The target is a DUF488 domain-containing protein.

Target sequence: MLVSVKNFIMIKVKRIYDEPSPEDGLRVLVDRLWPRGVKKEVARVDVWLKEIAPSDELRKWFSHDPGRWEEFKVKYREELEGNPNLARLAQLVRENNAVTLLYSAKDRDRNNAVALREVLEGYLSRS

Starting minibinder sequence: NNEPLSEYQQELKEEVAEMAREYGKENPKLREIYERLKKEPLTRDEFLEILDEFEYEIWEFMQ

Structure prediction before any mutation:
Amino acid sequence: MLVSVKNFIMIKVKRIYDEPSPEDGLRVLVDRLWPRGVKKEVARVDVWLKEIAPSDELRKWFSHDPGRWEEFKVKYREELEGNPNLARLAQLVRENNAVTLLYSAKDRDRNNAVALREVLEGYLSRS
Amino acid sequence: NNEPLSEYQQELKEEVAEMAREYGKENPKLREIYERLKKEPLTRDEFLEILDEFEYEIWEFMQ
């Protein structure tokens, strides 16, 4: 009876403008700024964890430049090492069947939510 | 993608259009965005493209 949990920790990444799905589970916005023109009642955001987002300095430095993506991931990981909200987000993932990290950026492959998922998956695997 | 807007995206469109209309009174780019949001039919890809432009313009307008 040692292990009864078949917990596929599913951390999804989804643009906030895409249609919500029941399969999204807990919907967590990980941007520092709320998308302008979008009411919270409409956005279906369960948790706005803005303090986990990259610093304004890092975000402006990155400016969605694909050539800076790898360095952005390194710098963001460093910011997260001292951020208590990483443990908080990890707990949300453990407590829910699925968690979806929401972001507003138009580049679906190179954004803060994608980078955060990489860090979070590594964090959870050490547990 | 010629798919029509979902109910969710229709609600987002209405909220964004209201903001674009209000600030478009004094910002021609946001007024243009408002007019594009009201155009029918509007596909999901067209909607998302307009949202990208709206987000850029509204943040530039407000700093």
């Amino acid at each position: 009876m040692l292990v009864s949990v078949k917990n596929f920790i599913m951390i999804k990444v989804k643009r906030i403008y895409d249609e919500p799905s029941p399969e999204d589970g807990l919907r967590v916005l990980v941007d520092r700024l709320w998308p302008r023109g979008v009411k919270k009642e409409v956005a279906r955001v369960d948790v706005w964890l803005k303090e986990i987002a990259p610093s304004d300095e890092l975000r402006k430095w990155f400016s969605h430049d694909p050539g800076r993506w790898e360095e952005f991931k390194v710098k963001y990981r460093e910011e997260l090492e001292g951020n208590p909200n990483l443990a908080r987000l990890a707990q949300l993932v453990r407590e829910n069947n699925a968690v979806t990290l929401l972001y507003s950026a138009k580049d679906r492959d190179r954004n803060n939510a994608v980078a955060l998922r990489e860090v979070l998956e590594g964090y959870l695997s050490r547990s | 993608n010629n798919e029509p807007l979902s109910e969710y995206q229709q609600e987002l469109k209405e909220e964004v259009a209201e903001m674009a209309r209000e600030y478009g009174k004094e910002n021609p780019k946001l007024r243009e965005i408002y007019e594009r949001l009201k155009k029918e039919p509007l596909t999901r890809d067209e909607f998302l493209e307009i949202l990208d432009e709206f987000e850029y313009e509204i943040w530039e307008f407000m700093q």

All structures and effects here are computed rather than measured, and come from comparing predicted interfaces.

What happens with aspartate in place of Ser6 in the starting binder, which serves as the template until a mutant improves on it? Predicted affinity falls sharply. Ser6 lies in a loop against the target's Glu19, and the mutant has no reliably modelled binding position. Repulsion between the two acidic side chains is a plausible cause.

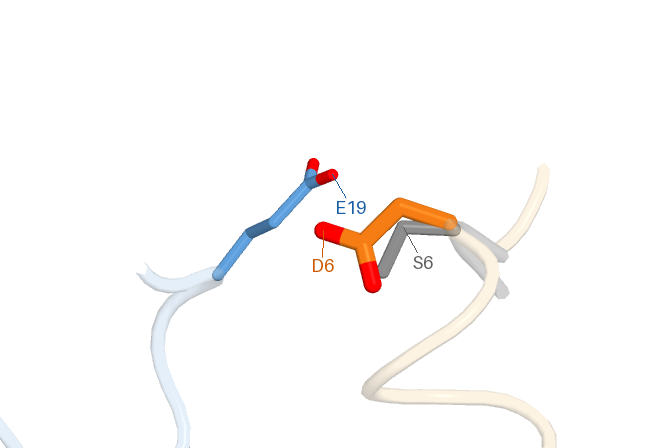
Aspartate (orange) in place of Ser6 (gray), overlaid on the template's pose, with target Glu19 in blue. In every panel, a dashed line is a polar contact in that particular model; the text goes by what most predictions agree on, which may be fewer bonds.

How does tyrosine in place of Asp52, in the binder's third helix, fare? Computed binding goes far down. Asp52 forms a salt bridge with target Arg15 and touches target Lys106, whereas the mutant cannot be placed with confidence. A bulky, neutral ring probably suits this basic patch less well than a small acid.

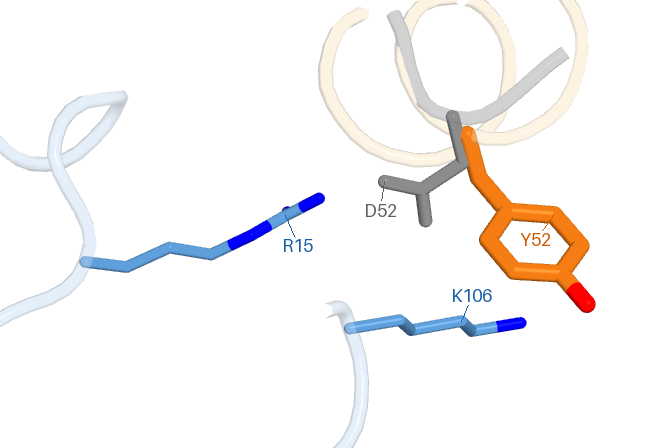
Tyrosine in place of Asp52, with target Arg15 and Lys106.

What does leucine in place of Tyr8 do in the binder's first helix? The change is predicted to be strongly deleterious. Tyr8 hydrogen-bonds to the backbone of target Ile16 and lies against the target's Tyr17 through Pro20, Val42 and Ala43. Leucine has neither the hydroxyl nor the broad ring, which may be why no dependable complex emerges.

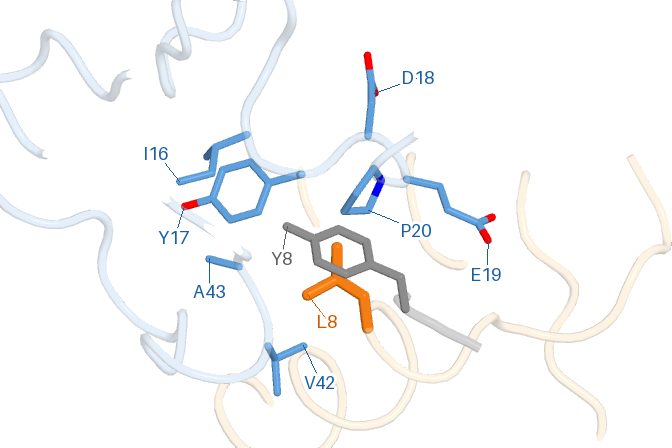
Leucine in place of Tyr8, with target Ile16 through Pro20, Val42 and Ala43.

And aspartate in place of the binder's neighbouring Gln9? Predicted affinity falls steeply. Gln9 only grazes target Tyr17, Asp18 and Glu19, yet the mutant's placement becomes uncertain. The likely trouble is a new negative charge beside two target acids.

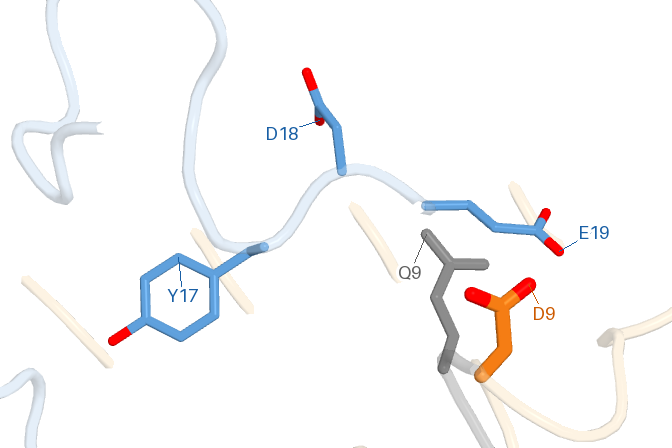
Aspartate in place of Gln9, with target Tyr17, Asp18 and Glu19.

What follows from isoleucine in place of Leu51, in the binder's third helix? Computed binding goes up, and this mutant becomes the template. Both side chains rest on target Tyr17. Elsewhere, binder Met19 gains contact with target Gly37, while binder Leu48 eases away from Tyr17. Branching closer to the backbone may adjust the fit, but the contacts do not clearly explain the gain.

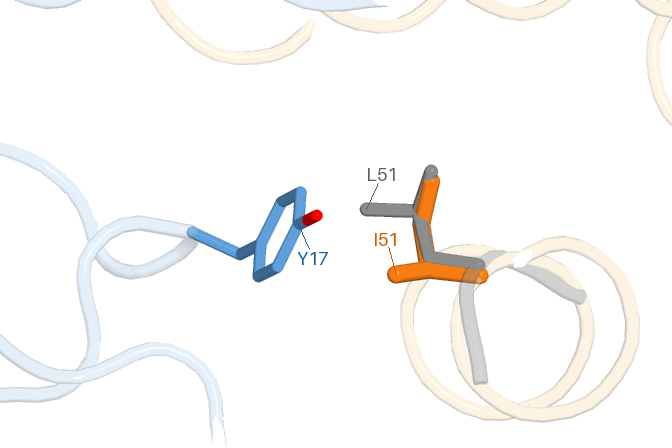
Isoleucine in place of Leu51, with target Tyr17.

How does the binder respond to phenylalanine in place of Glu55, one turn further along? Predicted affinity falls. Glu55 both touches and hydrogen-bonds to target Tyr17, and the mutant lacks a convincing bound arrangement. Phenylalanine cannot supply that bond, suggesting that Tyr17 needs a polar partner as well as hydrophobic neighbours.

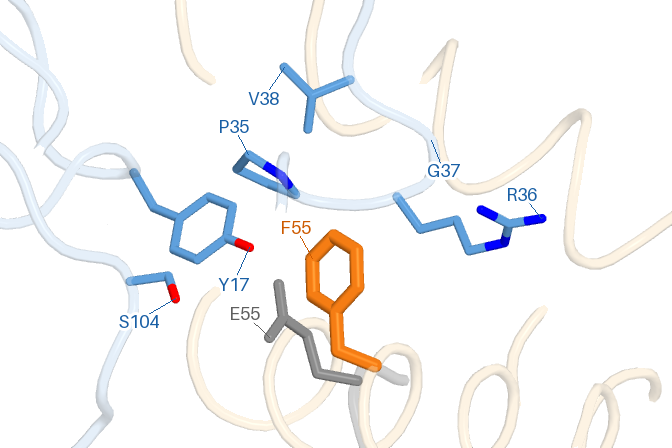
Phenylalanine in place of Glu55, with target Tyr17, Pro35 through Val38 and Ser104.

What about tryptophan in place of Phe54, on the same binder helix? Predicted affinity rises greatly, and the change joins Ile51 in the template. Phenylalanine leans on target Arg36. Tryptophan keeps this contact and adds a hydrogen bond to that residue's backbone. Its ring NH, a donor that phenylalanine lacks, probably helps secure this target loop.

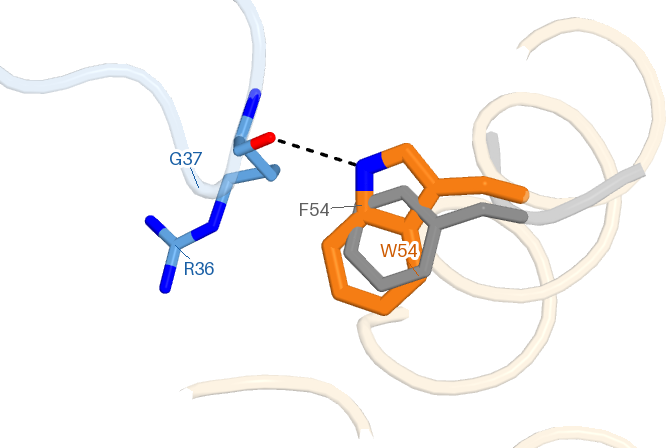
Tryptophan in place of Phe54, with target Arg36 and Gly37.

What is the effect of glycine in place of Leu12, in the binder's first helix? Computed binding goes down sharply. Leu12 nestles among target Tyr17, Val38 and Val42, while glycine merely brushes target Gly37. Other contacts shift too, with binder Tyr8 losing a hydrogen bond to the backbone of target Ala43. Glycine probably leaves a hydrophobic gap and may loosen the helix.

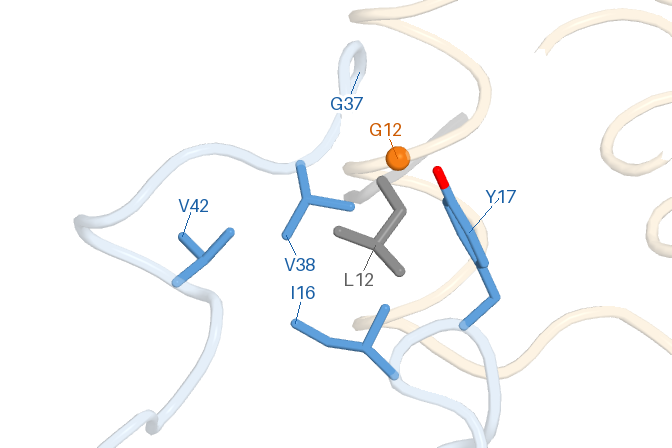
Glycine in place of Leu12, with target Tyr17, Gly37, Val38 and Val42.

How does a mutant fare with leucine in place of Val16, in the first helix, and glutamate in place of Leu48, in the third? The pair is predicted to be highly deleterious. Leu16 presses against target Gly37, which valine only skims. Leu48 has little contact, whereas Glu48 forms a salt bridge with target Arg108 but sits near the like charge of target Asp18. Binder Tyr8 and Gln9 also lose hydrogen bonds to the target backbone. Repulsion or crowding could be responsible, and the two changes cannot be judged separately.

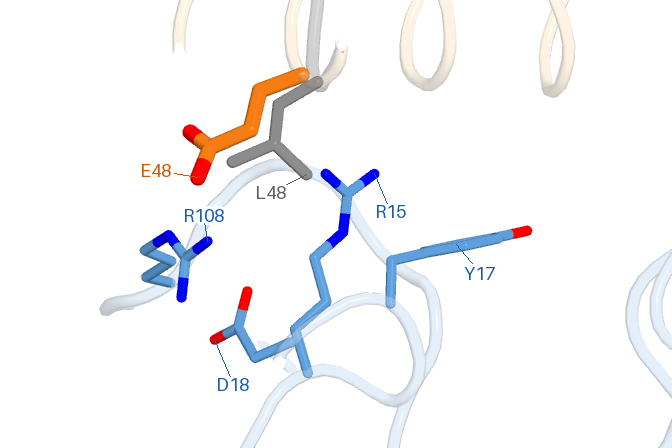
Glutamate in place of Leu48, with target Arg15, Tyr17, Asp18 and Arg108.

What if the binder carries glutamate in place of Tyr8 and glutamine in place of Glu55? Predicted affinity falls a long way. In the template, Tyr8 bonds to the backbone of target Ile16 and Ala43, and Glu55 to target Tyr17; the mutant gives no trustworthy pose. Trading the ring for an acid near target Asp18 and Glu19 seems costly, although glutamine may contribute.

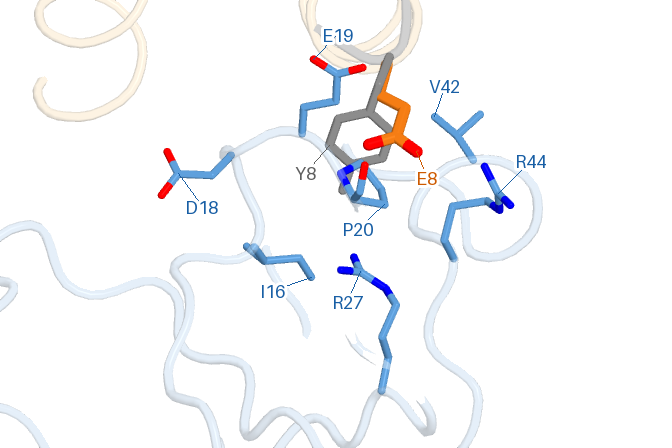
Glutamate in place of Tyr8, overlaid on the template's pose, with target Ile16, Asp18, Glu19, Arg27 and Arg44.

What comes of tyrosine in place of Leu48 with glutamine in place of Met62, both in the binder's third helix? The combination is predicted to be beneficial, and both changes enter the template. Where leucine hardly reaches the target, Tyr48 meets its Tyr17 and hydrogen-bonds to its Asp18. Gln62 keeps methionine's contact with target Arg36 and adds a hydrogen bond. Neutral polar groups appear to suit these charged partners, though either change could account for the gain.

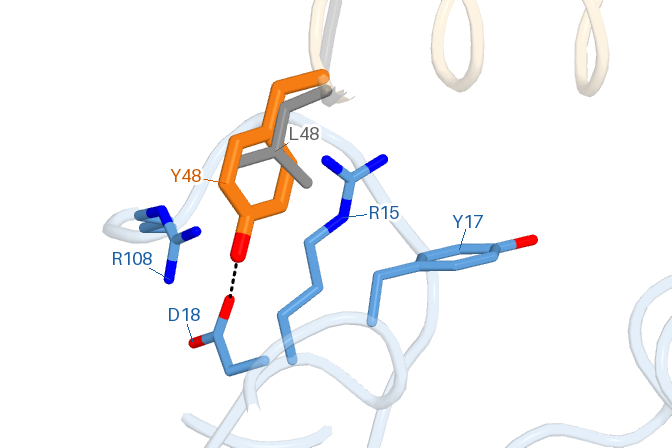
Tyrosine in place of Leu48, with target Arg15, Tyr17, Asp18 and Arg108.

How does glutamate in place of Trp59, also in the third helix, affect the binder? The change is predicted to be neutral, so the template keeps tryptophan. Trp59 lies against target Leu33 and Arg36. Glutamate retains the Arg36 contact, gives up Leu33 and forms a salt bridge with the target's Arg59. The charge pairing may offset the lost hydrophobic contact.

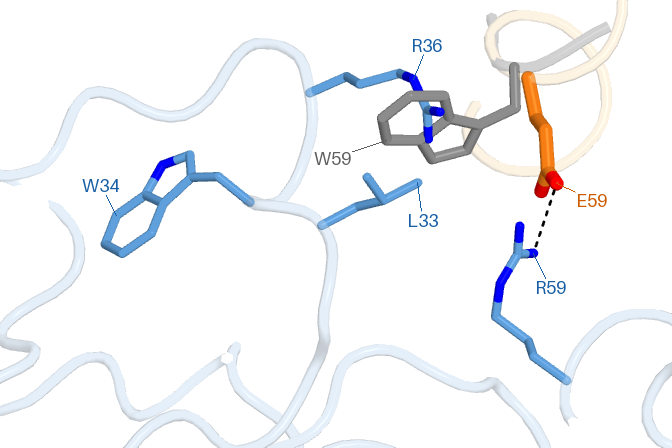
Glutamate in place of Trp59, with target Leu33, Trp34, Arg36 and Arg59.

What do arginine in place of Ser6 and glutamine in place of Val16 do to the binder? Computed binding goes down steeply. Ser6 touches target Glu19, and Val16 sits at the fringe of target Arg36 through Val38, but the mutant's position is unresolved. Arginine might seem a match for Glu19, yet its bulk may not fit, or polar glutamine may disturb the binder's own packing. The contacts do not settle the matter.

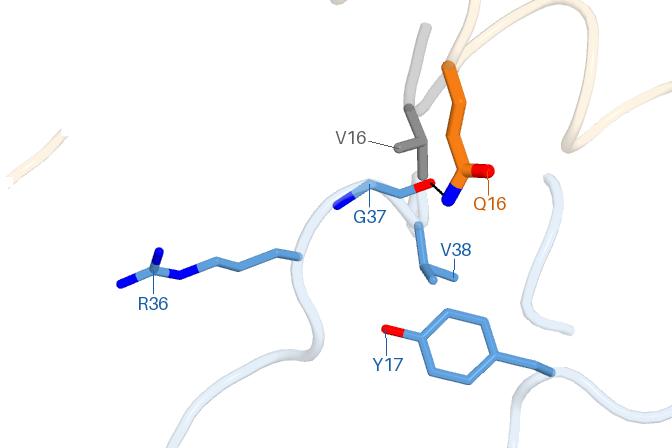
Glutamine in place of Val16, with target Tyr17, Arg36, Gly37 and Val38.

What happens with isoleucine in place of the binder's Tyr8? A large fall in predicted affinity follows. Tyrosine's backbone hydrogen bonds and wide contact surface give way to a complex that cannot be modelled reliably. As with leucine, hydrophobicity alone seems insufficient here.

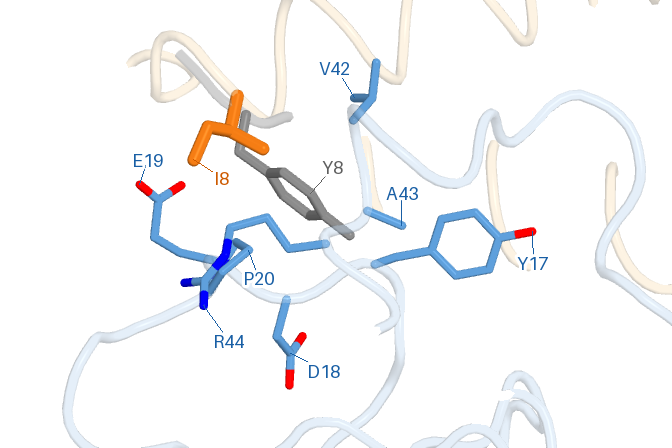
Isoleucine in place of Tyr8, with target Tyr17 through Pro20 and Val42 through Arg44.

How does methionine in place of Phe47, in the binder's third helix, fare? It is predicted to be strongly deleterious. Phe47 sits against target Tyr17, while methionine makes no consistent contact with the target. Among other shifts, binder Ser6 gains a hydrogen bond to target Glu19, but binder Tyr8 loses its hold on target Ala43. The rigid ring may support the surrounding interface in a way that a flexible chain cannot.

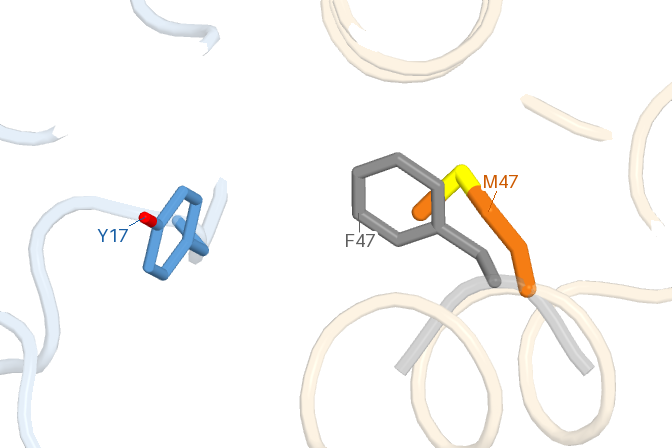
Methionine in place of Phe47, with target Tyr17.

What results when the binder has arginine in place of Leu12 and tryptophan in place of Gln62? Computed binding goes far down. Leu12 occupies the patch formed by target Tyr17, Val38 and Val42, and Gln62 hydrogen-bonds to target Arg36; the mutant finds no well-defined placement. Burying a charge in that patch is a likely penalty, though tryptophan's share is unknown.

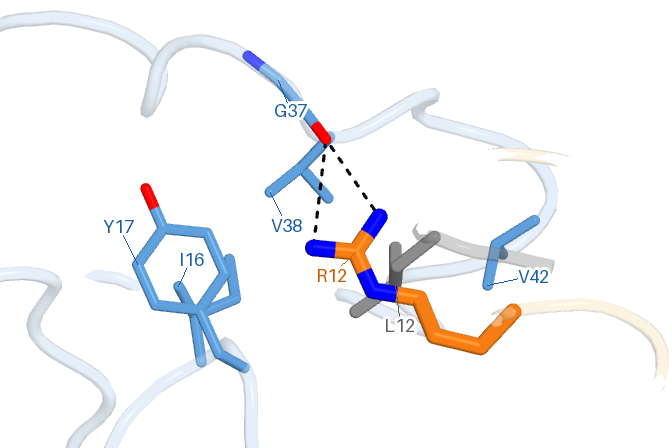
Arginine in place of Leu12, with target Tyr17, Val38 and Val42.

The best design overall has tyrosine in place of Leu48, isoleucine in place of Leu51, tryptophan in place of Phe54 and glutamine in place of Met62. Its interface is modelled with confidence, and its predicted affinity is far above that of the starting binder.

Final sequence: NNEPLSEYQQELKEEVAEMAREYGKENPKLREIYERLKKEPLTRDEFYEIIDEWEYEIWEFQQ

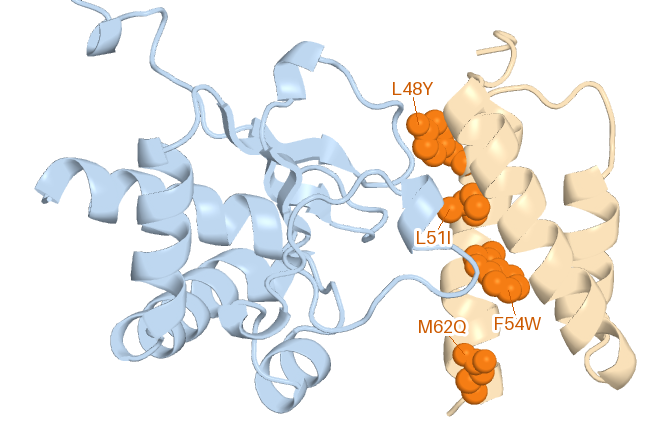
The whole final complex, with the target pale blue, the binder pale orange and the side chains that differ from the start as orange spheres.

The predictions favor a binder that grips two target loops, one around Tyr17 and the other around Arg36. On the binder's first helix, this calls for tyrosine at position 8, to offer a broad ring and bond to the target backbone, and hydrophobic leucine at 12. On the third helix, aromatic Phe47, branched Ile51 and hydrogen-bonding Glu55 surround target Tyr17, while acidic Asp52 pairs with target Arg15.

At target Arg36, the clearest preference is for tryptophan at binder position 54, combining ring contact with a backbone hydrogen bond. The binder's Tyr48 and Gln62 are favored as a pair, and its position 59 accepts either tryptophan or glutamate.

The predictions argue against acids near target Asp18 and Glu19, most clearly at binder positions 6 and 9. They also discourage aliphatic replacements for the binder's Tyr8 or Phe47, removing the side chain of its Leu12, and aromatic rings in place of its Asp52 or Glu55.